# Nanobody mutations against BamE

The target is the bacterial outer membrane protein assembly factor BamE.

Target sequence: MRFTTLCLALSAFVLLACGPPSKHDILSKAETITTKSELEAELGSPSERSKLGPIETWTYQAKDGEVTFLITGDVVRLQATD

Starting nanobody, numbered sequentially along the chain: EVQLVESGGGLVQPGGSLTLSCAASGFTISDREMAWYRQAPGKKRELVAFIAYDGSTYYMDSVKGRFTISRDNAKNSVYLQMNSLRAEDTAVYYCAAIDSDTGAISWGQGTLVTVSS

In silico complex, binder last:
């Protein structure tokens, strides 16, 4: 019930702002995120990911470029915006 | 104020060696996780080597056994020893410092490594 209500509110807002997110939108959503699972829950699966031992790089596509996060262990950090 | 300066890049033949240096100023590297990245023409910047706060090191598969990342806290510097260099190692190499508290990543200007006959 509560998940359905949240989805409907989100859907209505998204219809008014169609298109892929901007880098600013992605960064705003990520501002309070600290864990890998929080990042995926909020932004969905990345367009690209790579791994180096316990270290991951997740890249999200935006309408004005890309946003790349560095994940060490479970901690998410902003690596770059293109 | 915060600055990372790479040096040691150049032209080297396949099978050769180079040592890259990264001198930090405006902060103490002992408080940071440090990394080397590289970017070849037409490719995305990729993580090459990482040294964690506790001294643990990690490398991309294609450089394991050939590259060694190290730090010298007394000199406030990070190094990348590159041995058995190959043409595919040609790239601009960047030093990076990762702030564990803020998540900010500071980048150097880059140093070019060219591996060619």
């Amino acid at each position: 019930m509560r998940f359905t209500t949240l989805c409907l509110a989100l859907s209505a807002f998204v219809l008014l702002a169609c298109g892929p997110p901007s880098k600013h939108d992605i960064l705003s959503k990520a501002e309070t995120i600290t864990t890998k699972s929080e990042l995926e829950a909020e932004l969905g699966s990345p367009s690209e990911r790579s791994k180096l031992g316990p270290i991951e790089t997740w890249t999200y596509q935006a309408k004005d470029g890309e946003v790349t996060f560095l994940i060490t262990g479970d901690v998410v950090r902003l690596q770059a915006t293109d | 104020e915060v600055q990372l300066v790479e040096s040691g890049g150049g032209l080297v033949q396949p099978g050769g060696s180079l040592t890259l240096s990264c001198a930090a100023s405006g902060f103490t590297i002992s408080d940071r996780e440090m990394a080397w990245y590289r970017q070849a023409p037409g490719k995305k910047r990729e993580l090459v080597a990482f040294i964690a706060y506790d001294g643990s090191t990690y490398y991309m598969d294609s450089v394991k056994g050939r590259f060694t990342i190290s730090r010298d806290n007394a000199k406030n510097s990070v190094y990348l020893q590159m041995n058995s260099l190959r043409a595919e190692d040609t790239a601009v190499y960047y030093c990076a410092a990762i702030d564990s508290d803020t998540g900010a990543i500071s980048w150097g200007q880059g140093t070019l490594v060219t591996v060619s006959s």

Every structure and effect on binding here is a computed prediction, presumably a reasonable guess, and none has been measured.

## Trial 1: I98M

What happens when the binder's I98, in CDR3, becomes methionine?

Result: Predicted affinity is much higher, and I98M becomes the incumbent. Both side chains rest against target L70 and R77, while binder Y58 loses its contact with target I55. The contacts do not explain the gain, though unbranched, flexible methionine may fit this surface more comfortably.

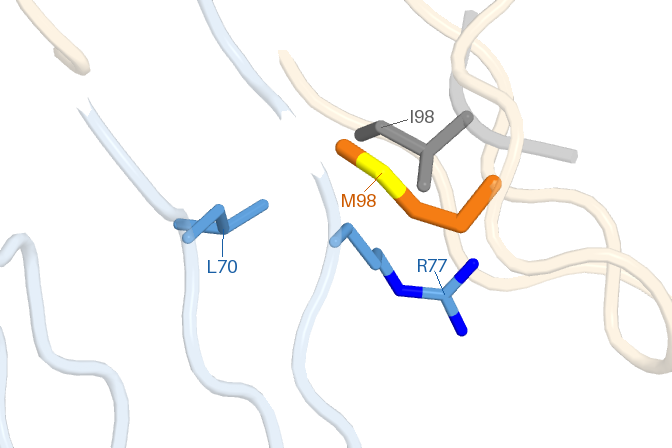
I98M beside target L70 and R77, with the old side chain gray, the new one orange and target residues blue. Throughout, dashed lines are the polar contacts of just the one model drawn; the description keeps to bonds found in a majority of the models.

## Trial 2: Y58I

Binder Y58, in CDR2, lies against target L52 and P54. How does isoleucine fare there?

Result: The variant ranks far worse than the incumbent. It has no reliable predicted pose, which suggests that hydrophobic character alone cannot replace the broad tyrosine ring.

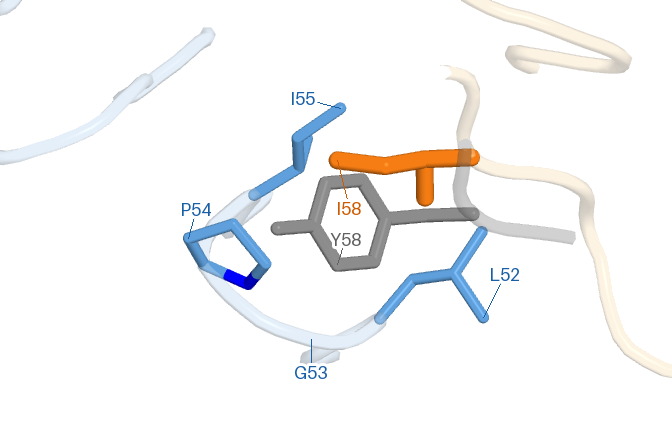
Y58I with target L52, G53, P54 and I55.

## Trial 3: G103E

What does glutamate do in place of the binder's CDR3 residue G103?

Result: It is predicted to diminish binding sharply. Glycine only grazes target R77, and although an acid might be expected to pair with that arginine, no dependable complex emerges.

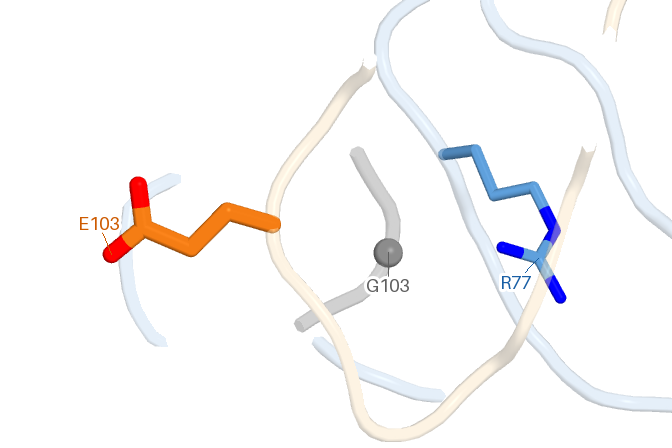
G103E overlaid on the earlier design's pose, near target R77.

## Trial 4: M98E

How does the binder respond when M98 in CDR3 becomes glutamate?

Result: It ranks far lower, so M98 stays. Methionine lies against target L70 and R77, whereas the variant cannot be placed with confidence. Burying a charge beside leucine probably costs more than the arginine can repay.

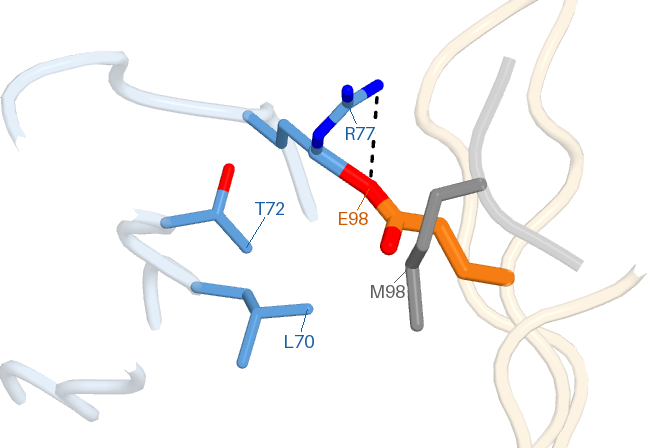
M98E with target L70, T72 and R77.

## Trial 5: F50T

What follows from exchanging the binder's F50, in CDR2, for threonine?

Result: This is a much poorer predicted binder. The phenyl ring contacts target I55 and T72, and without it the pose is uncertain. Threonine is probably too small to span them.

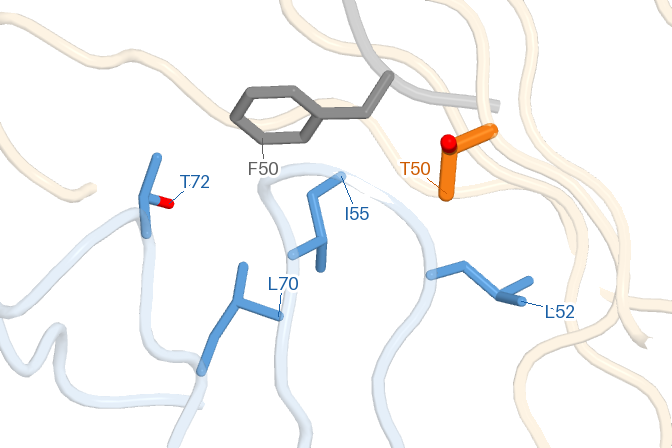
F50T with target L52, I55, L70 and T72.

## Trial 6: Y58T

How does small, polar threonine compare with tyrosine at binder position 58?

Result: Predicted affinity is lower. T58 keeps the contact with target L52 but trades P54 for I55. Binder E33 gains a hydrogen bond to target T72 and a salt bridge with R77, while binder L47 and I105 lose contact with target L52 and Q79, respectively. The new polar bonds apparently do not offset the lost packing.

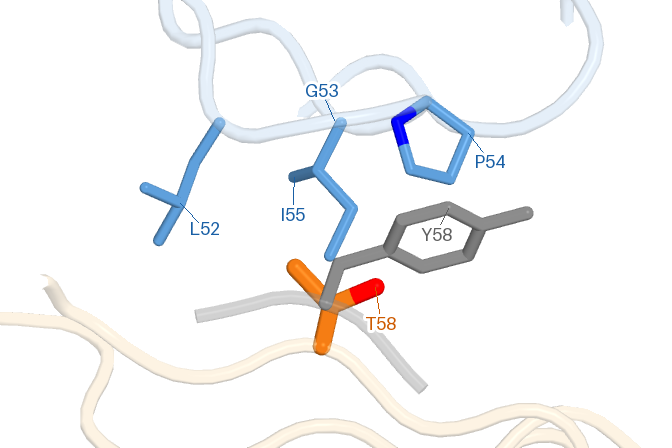
Y58T with target L52, G53, P54 and I55.

## Trial 7: Y58E

What if binder Y58 becomes negatively charged glutamate?

Result: The design ranks far worse and has no trustworthy pose. A carboxylate seems a poor partner for nonpolar target L52 and P54, which the ring contacts in the incumbent.

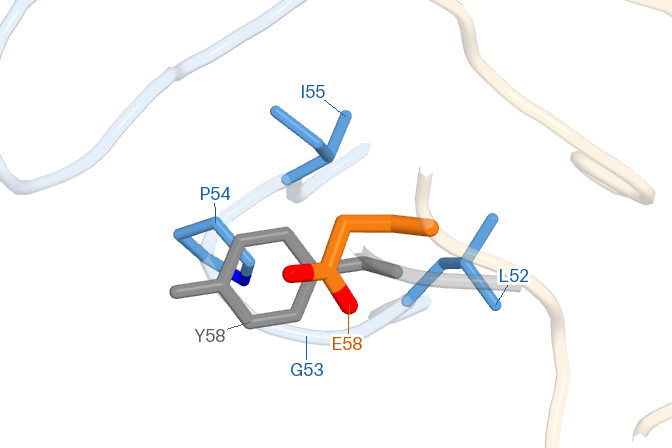
Y58E with target L52, G53, P54 and I55.

## Trial 8: Y58Q

How does glutamine, polar but neutral, perform at binder position 58?

Result: Predicted affinity is much lower. No convincing pose replaces the one with tyrosine against target L52 and P54, so charge is unlikely to be the only difficulty here.

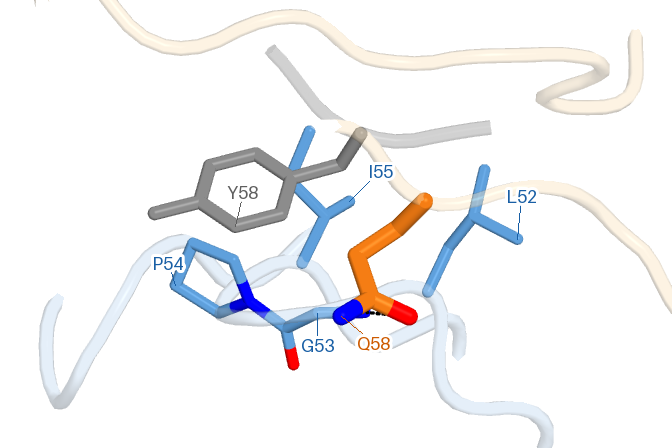
Y58Q with target L52, G53, P54 and I55.

## Trial 9: Y58G

What is the effect of glycine at binder position 58?

Result: It is predicted to diminish binding greatly, and the docking is uncertain. Glycine offers no side chain to target L52 and P54 and may also loosen the binder's backbone.

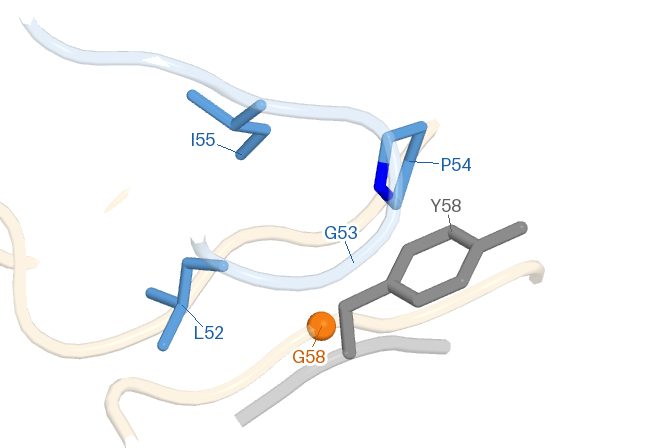
Y58G with target L52, G53, P54 and I55.

## Trial 10: Y58R

Where does the design rank with long, positively charged arginine replacing binder Y58?

Result: It ranks far lower, with no reliable pose. Arginine has a flat tip, but that charged group on a flexible stalk presumably cannot mimic a ring against target L52 and P54.

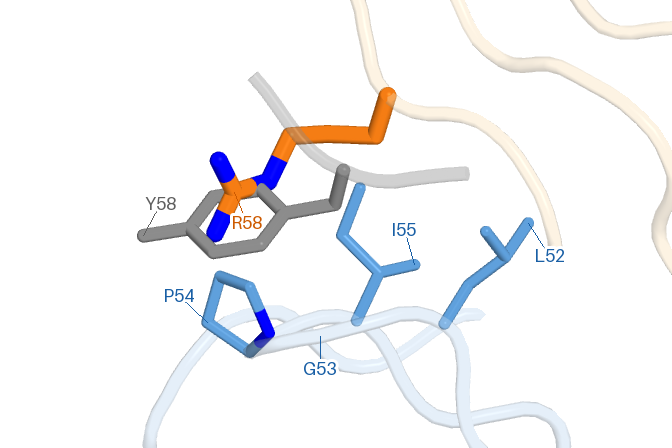
Y58R with target L52, G53, P54 and I55.

## Trial 11: I105Y

What happens when the binder's I105, in CDR3, becomes tyrosine?

Result: The variant is a far poorer predicted binder. Isoleucine nestles among target L70, R77 and Q79, while tyrosine leaves the complex unresolved. The ring may be too bulky for that space.

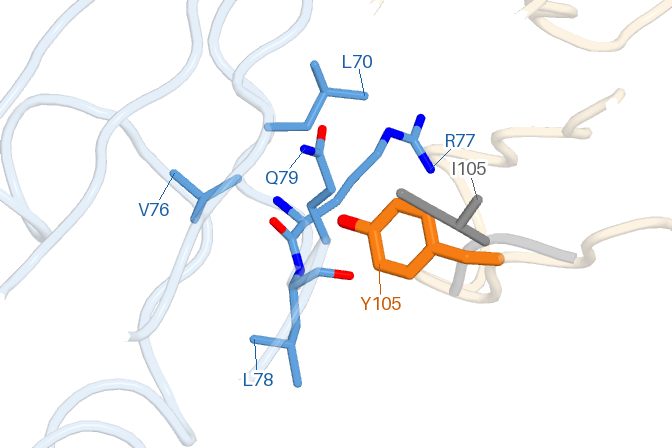
I105Y overlaid on the earlier design's pose, with target L70, V76, R77, L78 and Q79.

## Trial 12: F50L

How does leucine compare with phenylalanine at binder position 50?

Result: Predicted affinity is much lower. L50 still meets target I55 but no longer T72. Binder E33 gains a hydrogen bond to target T72, and binder Y58 regains target I55, without making up the loss. Together with F50T, this suggests that the ring's size and shape matter.

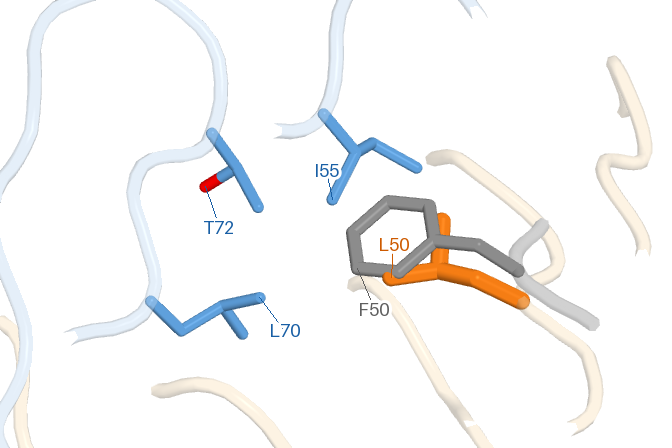
F50L with target I55, L70 and T72.

## Trial 13: Y58M

What does flexible, nonpolar methionine do at binder position 58?

Result: It ranks far worse, and no pose can be trusted. As with isoleucine, a greasy chain appears unable to stand in for the ring at target L52 and P54.

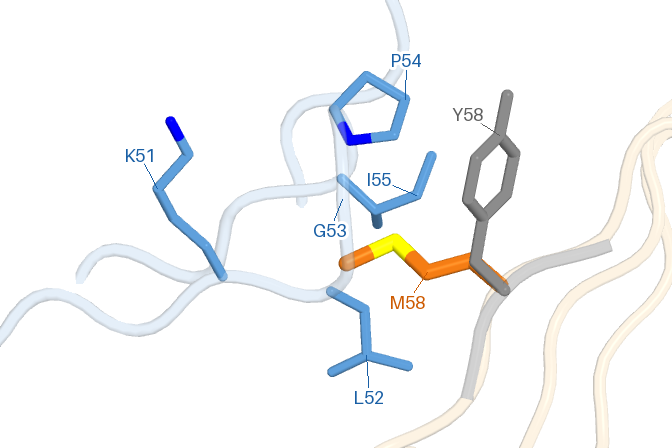
Y58M overlaid on the earlier design's pose, with target K51, L52, G53, P54 and I55.

## Trial 14: E33F

What follows when the binder's E33, in CDR1, becomes phenylalanine?

Result: The mutation is predicted to diminish binding severely, leaving no dependable pose. E33 only brushes target T72 and R77 in the incumbent, but forms a salt bridge with R77 in the starting design. Phenylalanine may remove a useful attraction or crowd the site.

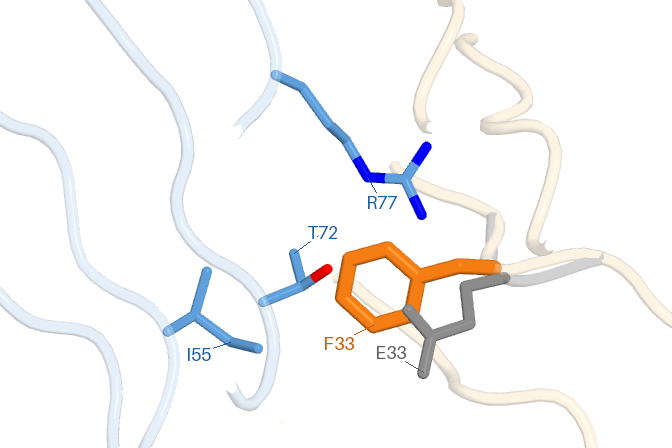
E33F overlaid on the earlier design's pose, with target I55, T72 and R77.

## Trial 15: G55D

How does aspartate fare in place of the binder's G55, in CDR2?

Result: Predicted affinity is about the same, and the incumbent stays. Neither residue makes a persistent contact with the target, which probably explains the tolerance.

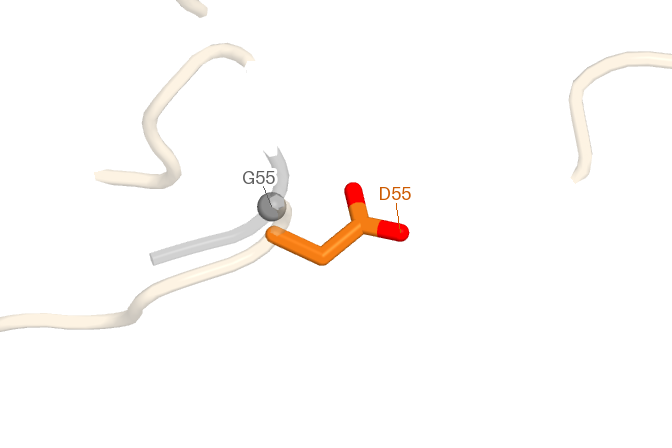
G55D, with no target residue close enough to be drawn.

## Trial 16: G103N

What is the effect of asparagine at binder position 103, in CDR3?

Result: It is predicted to boost binding, and I98M+G103N becomes the incumbent. Where glycine skims target R77, asparagine settles against target V75. Since glutamate fares badly here, the site may prefer a shorter or uncharged side chain.

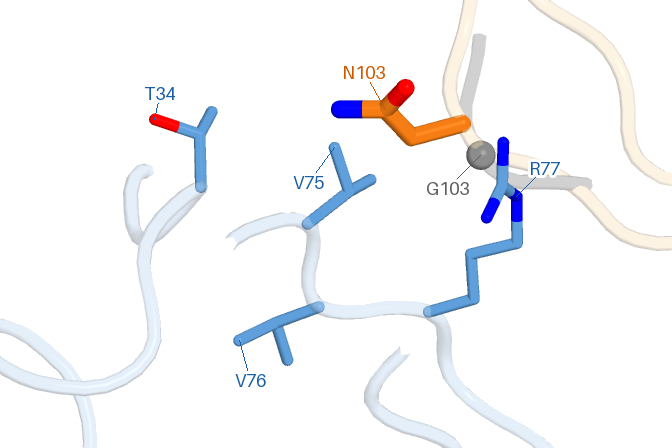
G103N with target T34, V75, V76 and R77.

## Trial 17: Y59S

What happens when the binder's Y59, in CDR2, becomes serine?

Result: The variant ranks about level with the incumbent and is not carried forward. Both residues make only glancing contact with target L52, so this ring seems to add little to the interface.

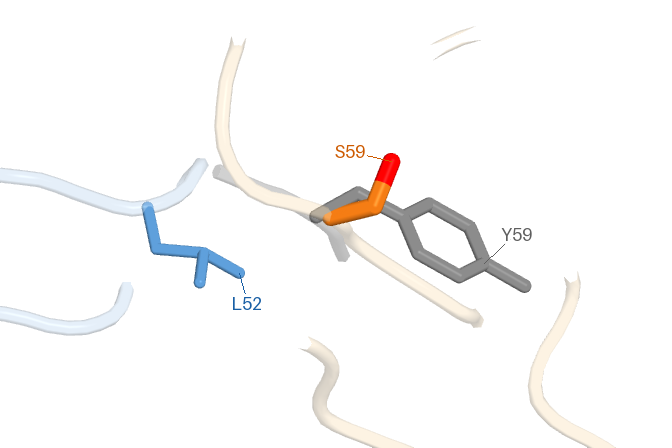
Y59S beside target L52.

## The final design: I98M+G103N

The best design overall is I98M+G103N. It ranks far better than the start, and its interface is predicted with moderate confidence.

Final sequence: EVQLVESGGGLVQPGGSLTLSCAASGFTISDREMAWYRQAPGKKRELVAFIAYDGSTYYMDSVKGRFTISRDNAKNSVYLQMNSLRAEDTAVYYCAAMDSDTNAISWGQGTLVTVSS

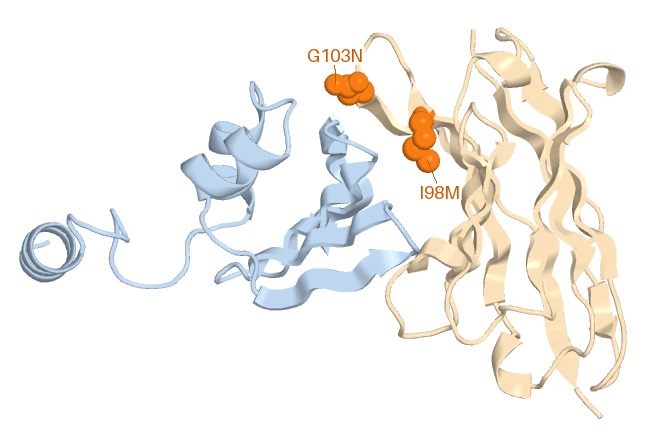
The final complex, with the target pale blue, the binder pale orange and the mutated side chains M98 and N103 as orange spheres.

## What BamE wants from a binder

The predictions favor covering two patches. Along the target strands bearing L70, V75, R77 and Q79, they prefer flexible, nonpolar methionine at binder position 98, neutral asparagine at 103 and isoleucine at 105. At target L52, P54, I55 and T72, they prefer the binder's aromatic F50 and Y58. Every replacement tried for either ring ranks lower, although the contacts do not settle why threonine costs least at 58.

Other binder residues support the modelled interface. Y37 hydrogen bonds to target Q79, K44 forms a salt bridge with target E66, L47 meets target L52, and D99 makes a backbone hydrogen bond to target R77. No trial tests these positions.

The predictions argue against losing the rings at binder positions 50 and 58, placing glutamate at 98 or 103, or introducing the bulky aromatics of E33F and I105Y. Binder positions 55 and 59 tolerate the mutations tried but gain nothing from them.